How does an antibody grip a pocket lined with aromatic and aliphatic side chains when the rim around it carries both positive and negative charges? It has to cover greasy surface without stranding polar groups away from water. That is the problem posed by the FKBP-type domain of bovine peptidyl-prolyl cis-trans isomerase FKBP9.

The target sequence is: GDFLRYHYNGTLLDGTFFDSSYSRNRTFDTYIGQGYVIPGIDEGLLGVCIGEKRRIVVPPHLGYGEEGRGNIPGSAVLVFDIHVIDFH

The starting antibody Fv is: VH: QVQLVQSGAEVKKPGASVKVSCKASGYSLSFSRISWVRQAPGQGIEWMGWINQGFRKINYAQKVQGRVTMTTDRSTSTAYMDLRSLRSDDTAVYYCARDDAGFYDFLEEEYDEDVWGQGTTVTVSS VL: DVVMTQSPLSLPVTLGQPASISCRSSQSRLKEVGRKYLNWFQQRPGQSPRRLIYKASNRDSGVPDRFSGSGSGTDFTLKISRVEAEDVGFYYCMQEVNPRPTFGGGTKVEIK

Modelled complex:
């Protein structure tokens, strides 16, 4: 599996900000397709290219479900704006 | 308080199967990654696999691929590891552990604490 | 799978003296992802393992500050600045590359 480096901004459908790699001033780096992240992102990043900007809208059943997690409420639709930096 | 409690010790003959349970209390298994490792007498720790039911992923170590099945039962908050076709070199202490470090990805400040079961001794002998 | 080689295998130390344990990866891919997937575990006699260090250098909750981790690329080090009697046991590094974690072979720390 490819190791992907990217930046992201995560918001709820209403625009409420919940997370960002920019806030940590470093890329988010992980394997894709291997279950390291929620299924909506794991599947939504398949086929990306270096430099690509992609918006991924994640329904609850491919995100954090009815339970939610942390500052993400239950049954939330998540919007990720992703900028792919590099592959390894 | 978060705990993982494993089933009791087992003695098996070669060719049999063993199913070790790992009951979680104090948290939900929905998005937790449960890892299974083992430690043969006098040896180091060997990773066997992990399951994340909420992310719909299971990974097995190559050495046990084809002989192991990892499952969860959400209604009882219990994870299971079923190892088939046992051999004498499967004799070990088997541990389950919650290792959510790989799932703090988008919420890094919510790093979950390391939690281990107490271990289950499985002895495979004639 | 990635092989993690620890040295030394056995480390007898005098109480109050420093100890240092080395962990080296067989794979250059760990150079690229480095510190993010490198952890250290302690296993005291008769107990389950316990994470001490995550992301190569971050101490887990409740871990005394005499434990420190460092390193990058393929070479990582766990240090105990002043060994205490309760530090006896085995220490393991672990990496997680391509979701197949592998442990080093372990280092036995004992008081001489």
């Amino acid at each position: 599996g490819d190791f992907l480096r990217y930046h992201y901004n995560g918001t709820l459908l209403d625009g409420t900000f919940f997370d960002s790699s920019y806030s940590r001033n470093r890329t988010f780096d992980t394997y894709i397709g291997q279950g390291y992240v929620i299924p909506g992102i794991d599947e939504g990043l398949l086929g990306v290219c270096i430099g690509e900007k992609r918006r991924i809208v994640v329904p609850p059943h491919l995100g954090y479900g009815e339970e939610g997690r942390g500052n993400i409420p239950g049954s939330a639709v998540l919007v990720f704006d992703i900028h792919v930096i590099d592959f390894h | 308080q978060v705990q993982l409690v494993q089933s009791g010790a087992e003695v098996k003959k070669p060719g049999a199967s063993v199913k070790v349970s790992c009951k979680a209390s104090g948290y939900s298994l929905s998005f937790s990654r449960i890892s299974w490792v083992r430690q043969a007498p006098g040896q180091g720790i060997e990773w066997m696999g992990w399951i994340n039911q909420g992310f719909r992923k299971i990974n097995y170590a190559q050495k046990v691929q084809g002989r192991v099945t990892m499952t969860t039962d959400r209604s009882t908050s219990t994870a299971y590891m079923d190892l088939r076709s046992l051999r004498s070199d499967d004799t070990a202490v088997y541990y389950c552990a919650r290792d959510d470090a790989g799932f703090y990805d988008f919420l890094e400040e919510e790093y979950d604490e390391d939690v281990w079961g107490q271990g289950t001794t499985v002895t495979v002998s004639s | 799978d990635v092989v993690m080689t620890q040295s030394p295998l056995s480390l007898p130390v005098t109480l109050g003296q420093p100890a240092s344990i080395s962990c080296r990866s067989s794979q250059s891919r760990l150079k690229e992802v480095g510190r993010k997937y490198l952890n250290w575990f302690q296993q005291r006699p008769g107990q389950s393992p316990r994470r001490l260090i995550y992301k190569a250098s971050n101490r887990d909750s409740g871990v005394p500050d005499r434990f420190s981790g460092s390193g990058s690329g393929t070479d990582f080090t766990l240090k105990i600045s002043r060994v205490e009697a309760e530090d006896v046991g085995f220490y393991y590094c672990m990496q997680e590359v391509n979701p197949r974690p592998t442990f080093g072979g372990g280092t036995k720390v004992e008081i001489k």

Antibody residues are marked HC (heavy chain) or LC (light chain) and numbered sequentially along each chain. All structures and outcomes here come from computer prediction, and real binding may differ.

At the start, HC F106 in CDR-H3 sits among target Y6, Y8, F28, V37, I38, I41 and F80, while the light chain meets target F3, Y31 and Y36. Each round tests a mutation against the parent sequence, the best design up to that point.

What does LC P99A do in CDR-L3? It is predicted to strengthen binding. The proline rests against target Q34 and Y36. Alanine lets go of Q34 but keeps Y36 and adds a backbone hydrogen bond to it, while HC E108 stops leaning on target R24. Replacing proline frees a backbone NH and relaxes the loop's geometry, either of which could allow the new bond. LC P99A joins the parent sequence.

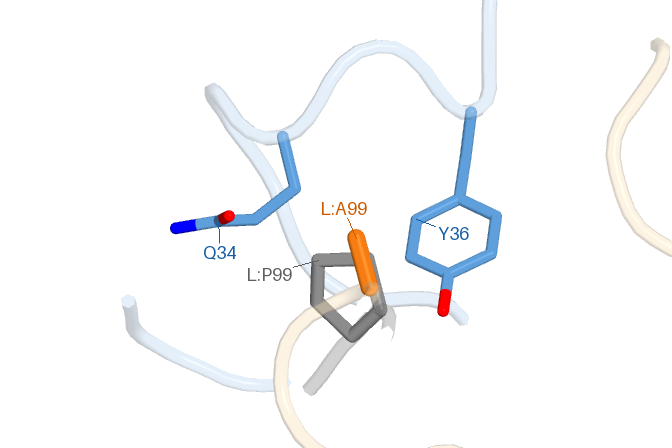
LC P99A beside target Q34 and Y36, with the old side chain in gray, the new one in orange and target residues in blue. Throughout, dashed lines are the polar contacts of just the one model drawn; the text goes by what most predictions agree on, which may be fewer bonds.

How does HC E108V fare in CDR-H3? The calculation strongly disfavors it. The glutamate only grazes target D19 in the parent sequence, yet with valine the complex cannot be placed with confidence. So faint a contact does not explain the loss. The glutamate paired with target R24 and R26 at the start, so its charge may matter near this arginine-rich rim. It stays.

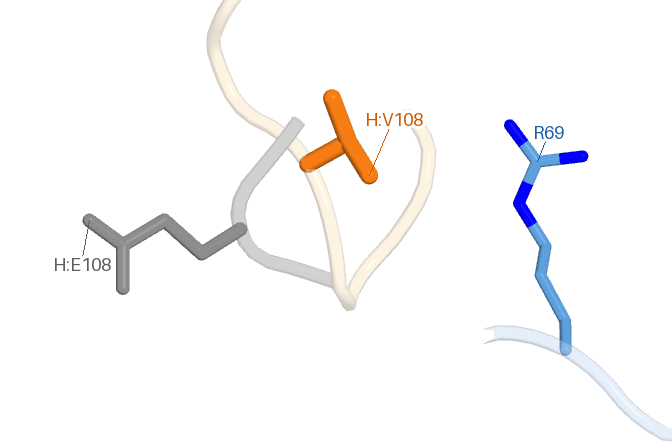
HC E108V, shown with target R69.

Does LC L30I make a difference in CDR-L1? The prediction is essentially unchanged. Leucine has no consistent contact with the target, and its isomer reaches target H88. That extra touch at the edge seems to be worth little, and leucine remains.

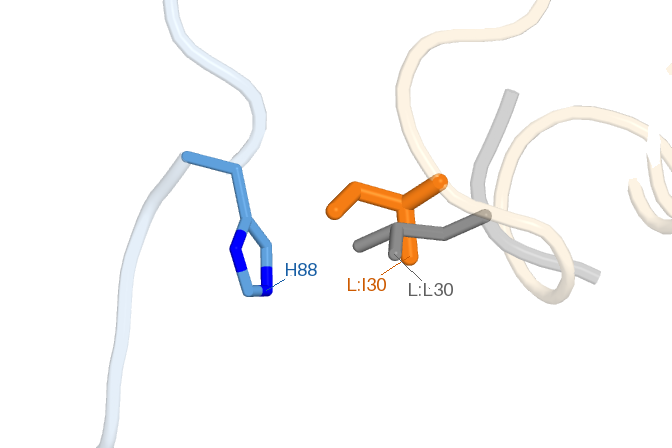
LC L30I near target H88.

What happens with HC S28D in CDR-H1? It is computed to be unfavorable. Serine hydrogen bonds to target E67, whereas aspartate puts a negative charge beside that carboxylate. Trading a hydrogen bond for repulsion is the likely cost, and serine is kept.

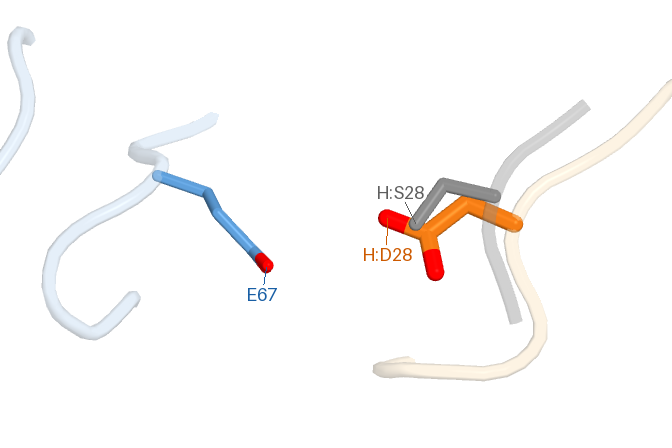
HC S28D beside target E67.

And HC R33D, a charge reversal in the same loop? It is predicted to weaken binding substantially. Arginine only brushes target Y36, and aspartate makes no lasting contact, but the whole pose shifts. HC F55 loses target Y36 and V37, and HC K57 loses Q34. Meanwhile, HC Y104 settles against target G35 and V37 and forms a backbone hydrogen bond to Y64. The arginine, which stays, may help organize the surrounding loops.

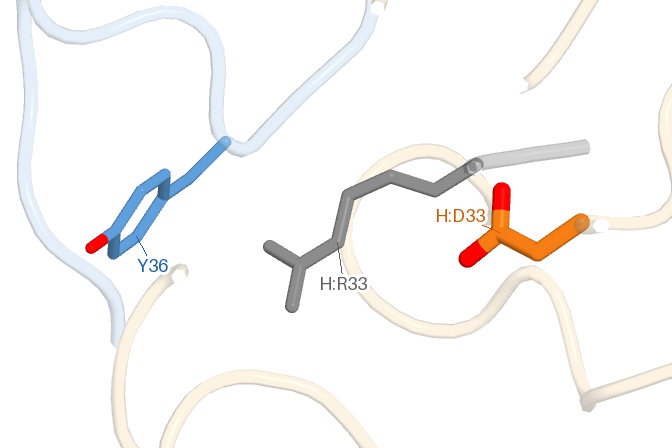
HC R33D with target Y36.

What comes of HC S30K, also in CDR-H1? It is computed to be about neutral. Lysine might seem a natural partner for target E67, but it hardly reaches the glutamate to which serine hydrogen bonds. HC S28 also loses its bond to E67 and HC F55 leaves target P39, while LC N98 gains a backbone hydrogen bond to target Y31. These changes may roughly cancel, and the mutation is set aside.

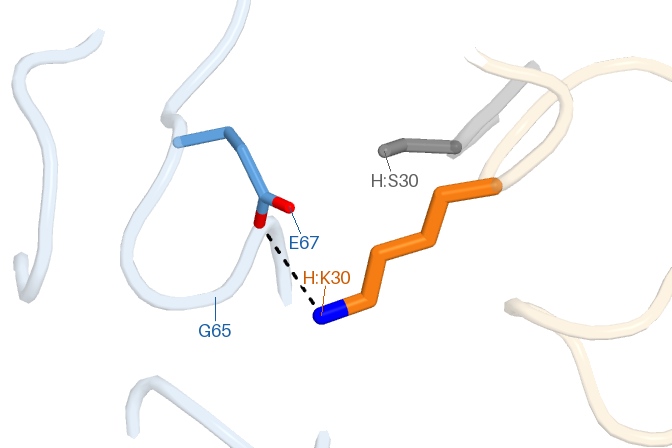
HC S30K near target G65 and E67.

How does the calculation treat LC E96I in CDR-L3? It disfavors the mutation heavily. Glutamate both lies against target Y36 and hydrogen bonds to it, and with isoleucine no reliable pose emerges. A hydrocarbon side chain cannot accept a bond from the tyrosine hydroxyl, which suggests that this polar pairing helps anchor the complex. Glutamate is retained.

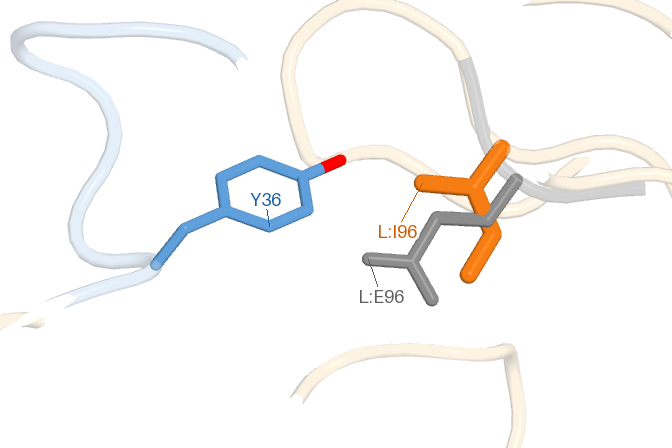
LC E96I beside target Y36.

Back in CDR-L1, what about LC L30K? Predicted binding stays about level. Where leucine has no regular partner, lysine forms a salt bridge with target D86 and both touches and hydrogen bonds to H88. Exposed polar contacts compete with water, which may be why they bring no net gain. As with isoleucine, the parent sequence is unchanged.

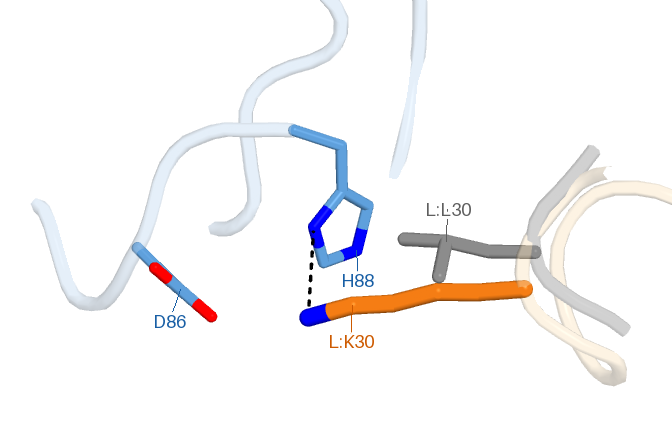
LC L30K with target D86 and H88.

What is the effect of HC Y104K in CDR-H3? The calculation shows no clear preference. Tyrosine skims target Y36 and V37, and lysine skims F28 and Y36. Elsewhere, LC E32 gains a salt bridge with target R5, while LC Y37 loses its hydrogen bond to target T30. The aromatic ring appears to contribute little directly, but with nothing gained, tyrosine stays.

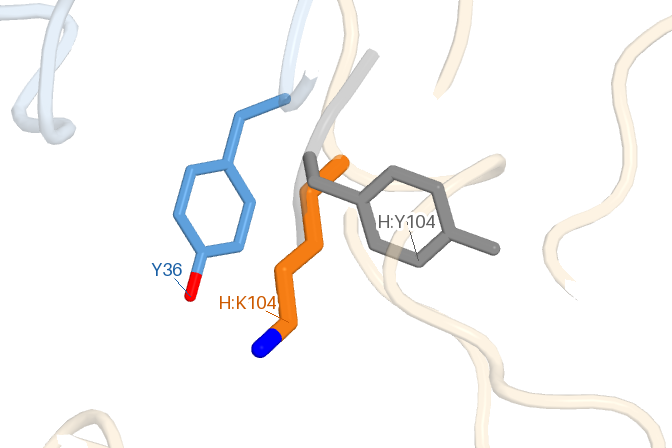
HC Y104K near target Y36.

What does LC V33E bring to CDR-L1? It is favored by the calculation. Valine contacts only target F3. Glutamate keeps F3, extends to Y31 and H88, and hydrogen bonds to the histidine, while LC K31 also comes to rest on H88. The glutamate's methylenes can lie along aromatic rings while its tip takes a polar partner, which plausibly suits this mixed patch. The parent sequence now carries LC P99A and LC V33E.

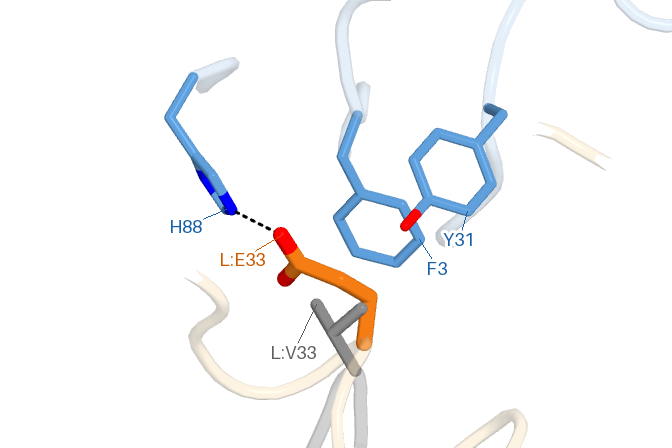
LC V33E among target F3, Y31 and H88.

On this background, how does HC Y104R do? It is computed to be unfavorable. Tyrosine lightly touches target F28 and Y36, arginine only F28, and HC D105 picks up target V37. These small changes do not explain the result. Lysine was tolerated on the earlier parent sequence, so positive charge alone is an unconvincing cause. Tyrosine is kept.

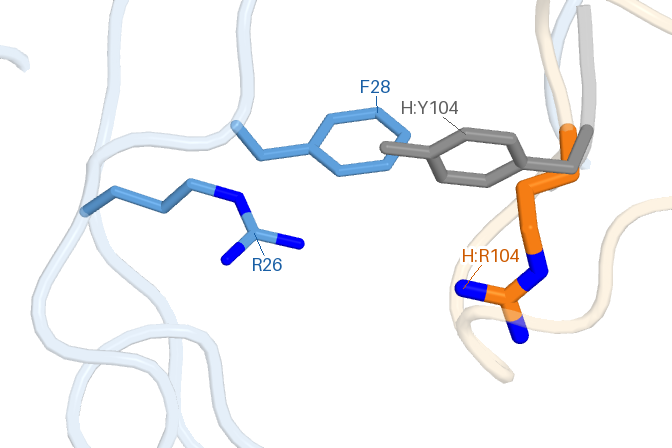
HC Y104R with target R26 and F28.

One position along, what does HC D105S do? It is predicted to weaken binding sharply. In the parent sequence, aspartate lies against target Y64, hydrogen bonds to it and forms a salt bridge with R69. Serine preserves only the hydrogen bond. HC F31 also loses target R69, HC F55 loses Y36, and LC E32 loses F3. The carboxylate probably holds R69 in place and steadies the wider interface, and it remains.

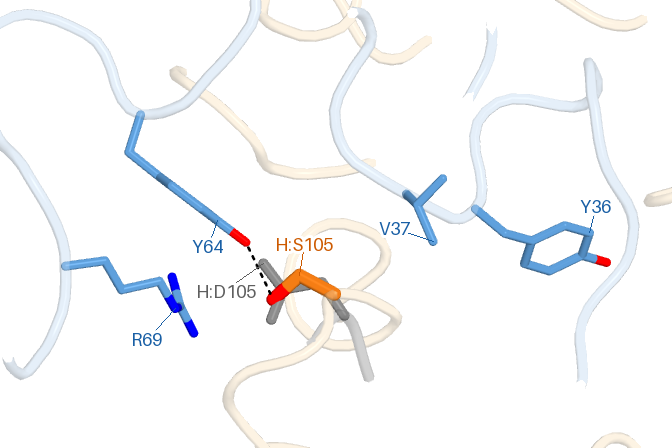
HC D105S with target Y36, V37, Y64 and R69.

Where does LC K36V in CDR-L1 lead? The calculation disfavors it. Lysine hydrogen bonds to the backbone of target D29, while the short, nonpolar valine finds no steady partner. HC F106 also loses a backbone hydrogen bond to target Y8, and HC F31 loses R69. In exchange, HC D105 gains contact with target V37 and a bond to the I38 backbone, and LC E32 is no longer close to the like-charged D29. That is apparently too little compensation, and lysine stays.

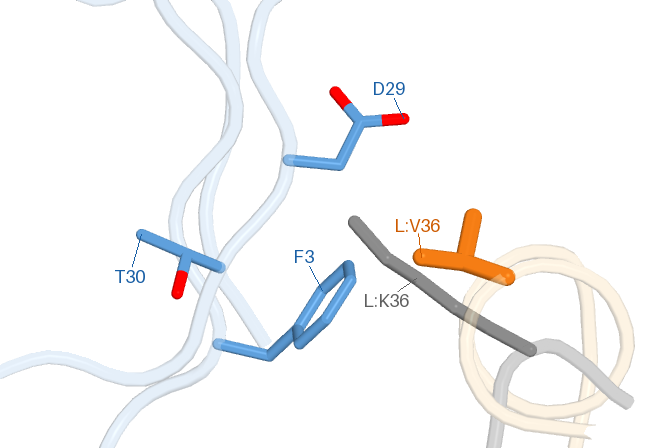
LC K36V near target F3, D29 and T30.

What about LC E33L, in the same loop? This mutation is computed to be unfavorable. Leucine keeps target F3 but gives up Y31 and H88, including the hydrogen bond. LC K31 comes off H88 too, and LC E32 comes off F3. Like the original valine, leucine reaches only F3, suggesting that glutamate's advantage lies in its reach and polar tip. Glutamate is retained.

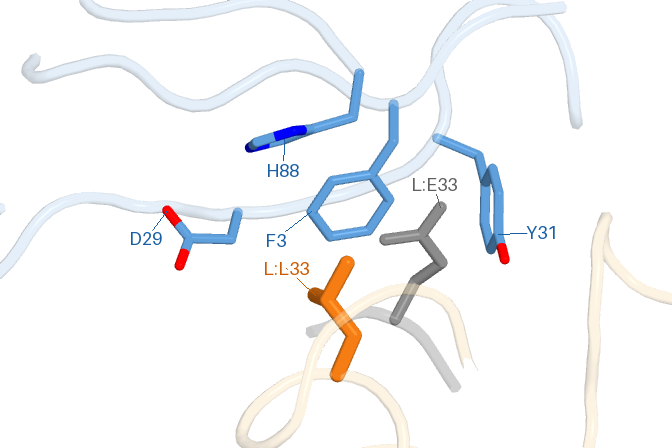
LC E33L with target F3, D29, Y31 and H88.

How does LC A99G compare in CDR-L3? Predicted binding is much the same. Glycine keeps the backbone hydrogen bond to target Y36 but loses alanine's snug contact with it, and HC K57 loses its bond to the backbone of target G33. Alanine and glycine both make the bond that proline lacks, so the backbone probably matters more here than the methyl group. Alanine stays.

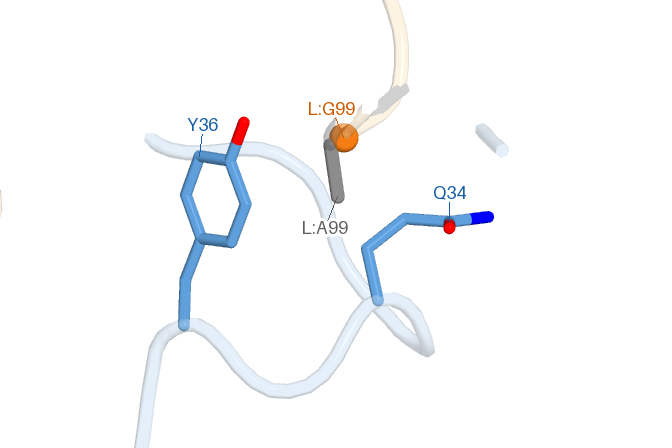
LC A99G beside target Q34 and Y36.

The best design overall combines LC P99A and LC V33E. It is predicted to bind far more strongly than the starting antibody, although its modelled interface is only moderately confident.

Its sequence is: VH: QVQLVQSGAEVKKPGASVKVSCKASGYSLSFSRISWVRQAPGQGIEWMGWINQGFRKINYAQKVQGRVTMTTDRSTSTAYMDLRSLRSDDTAVYYCARDDAGFYDFLEEEYDEDVWGQGTTVTVSS VL: DVVMTQSPLSLPVTLGQPASISCRSSQSRLKEEGRKYLNWFQQRPGQSPRRLIYKASNRDSGVPDRFSGSGSGTDFTLKISRVEAEDVGFYYCMQEVNARPTFGGGTKVEIK

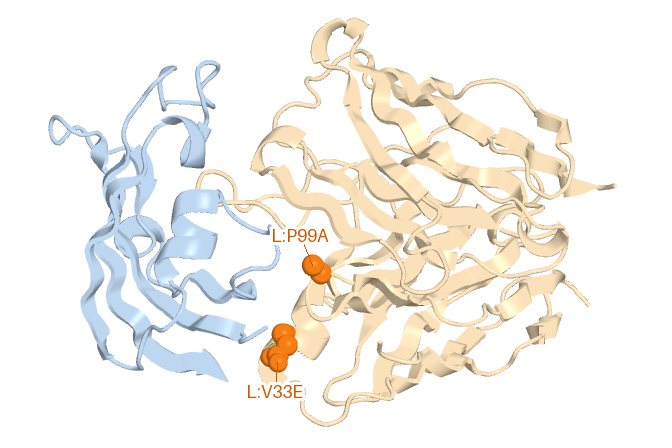
The final complex, with the target in pale blue, the antibody in pale orange and the side chains that differ from the start as orange spheres.

So what does this target want? The modelled core is hydrophobic: HC F106 fills the pocket, HC L107 lies against target F18, Y64 and I72, and HC F55 covers target Y36 through P39. None of these antibody residues was mutated, so their importance is inferred from contacts alone.

Around that core, the predictions favor well-placed polar groups. They favor acidic side chains at HC 105 and HC 108, both paired with target R69 in the final model, and glutamates at LC 96 for target Y36 and at LC 33 for the F3, Y31 and H88 patch. They also favor lysine at LC 36 for the target D29 backbone, a small residue in place of proline at LC 99, and arginine at HC 33 despite its sparse contacts.

The calculation disfavors swapping those glutamates or that lysine for aliphatic residues, removing the charge at HC 105, and placing an acid at HC 28 beside target E67. Aspartate at HC 33 and arginine at HC 104 are also predicted to weaken binding, while extra edge contacts from LC 30 bring no computed benefit.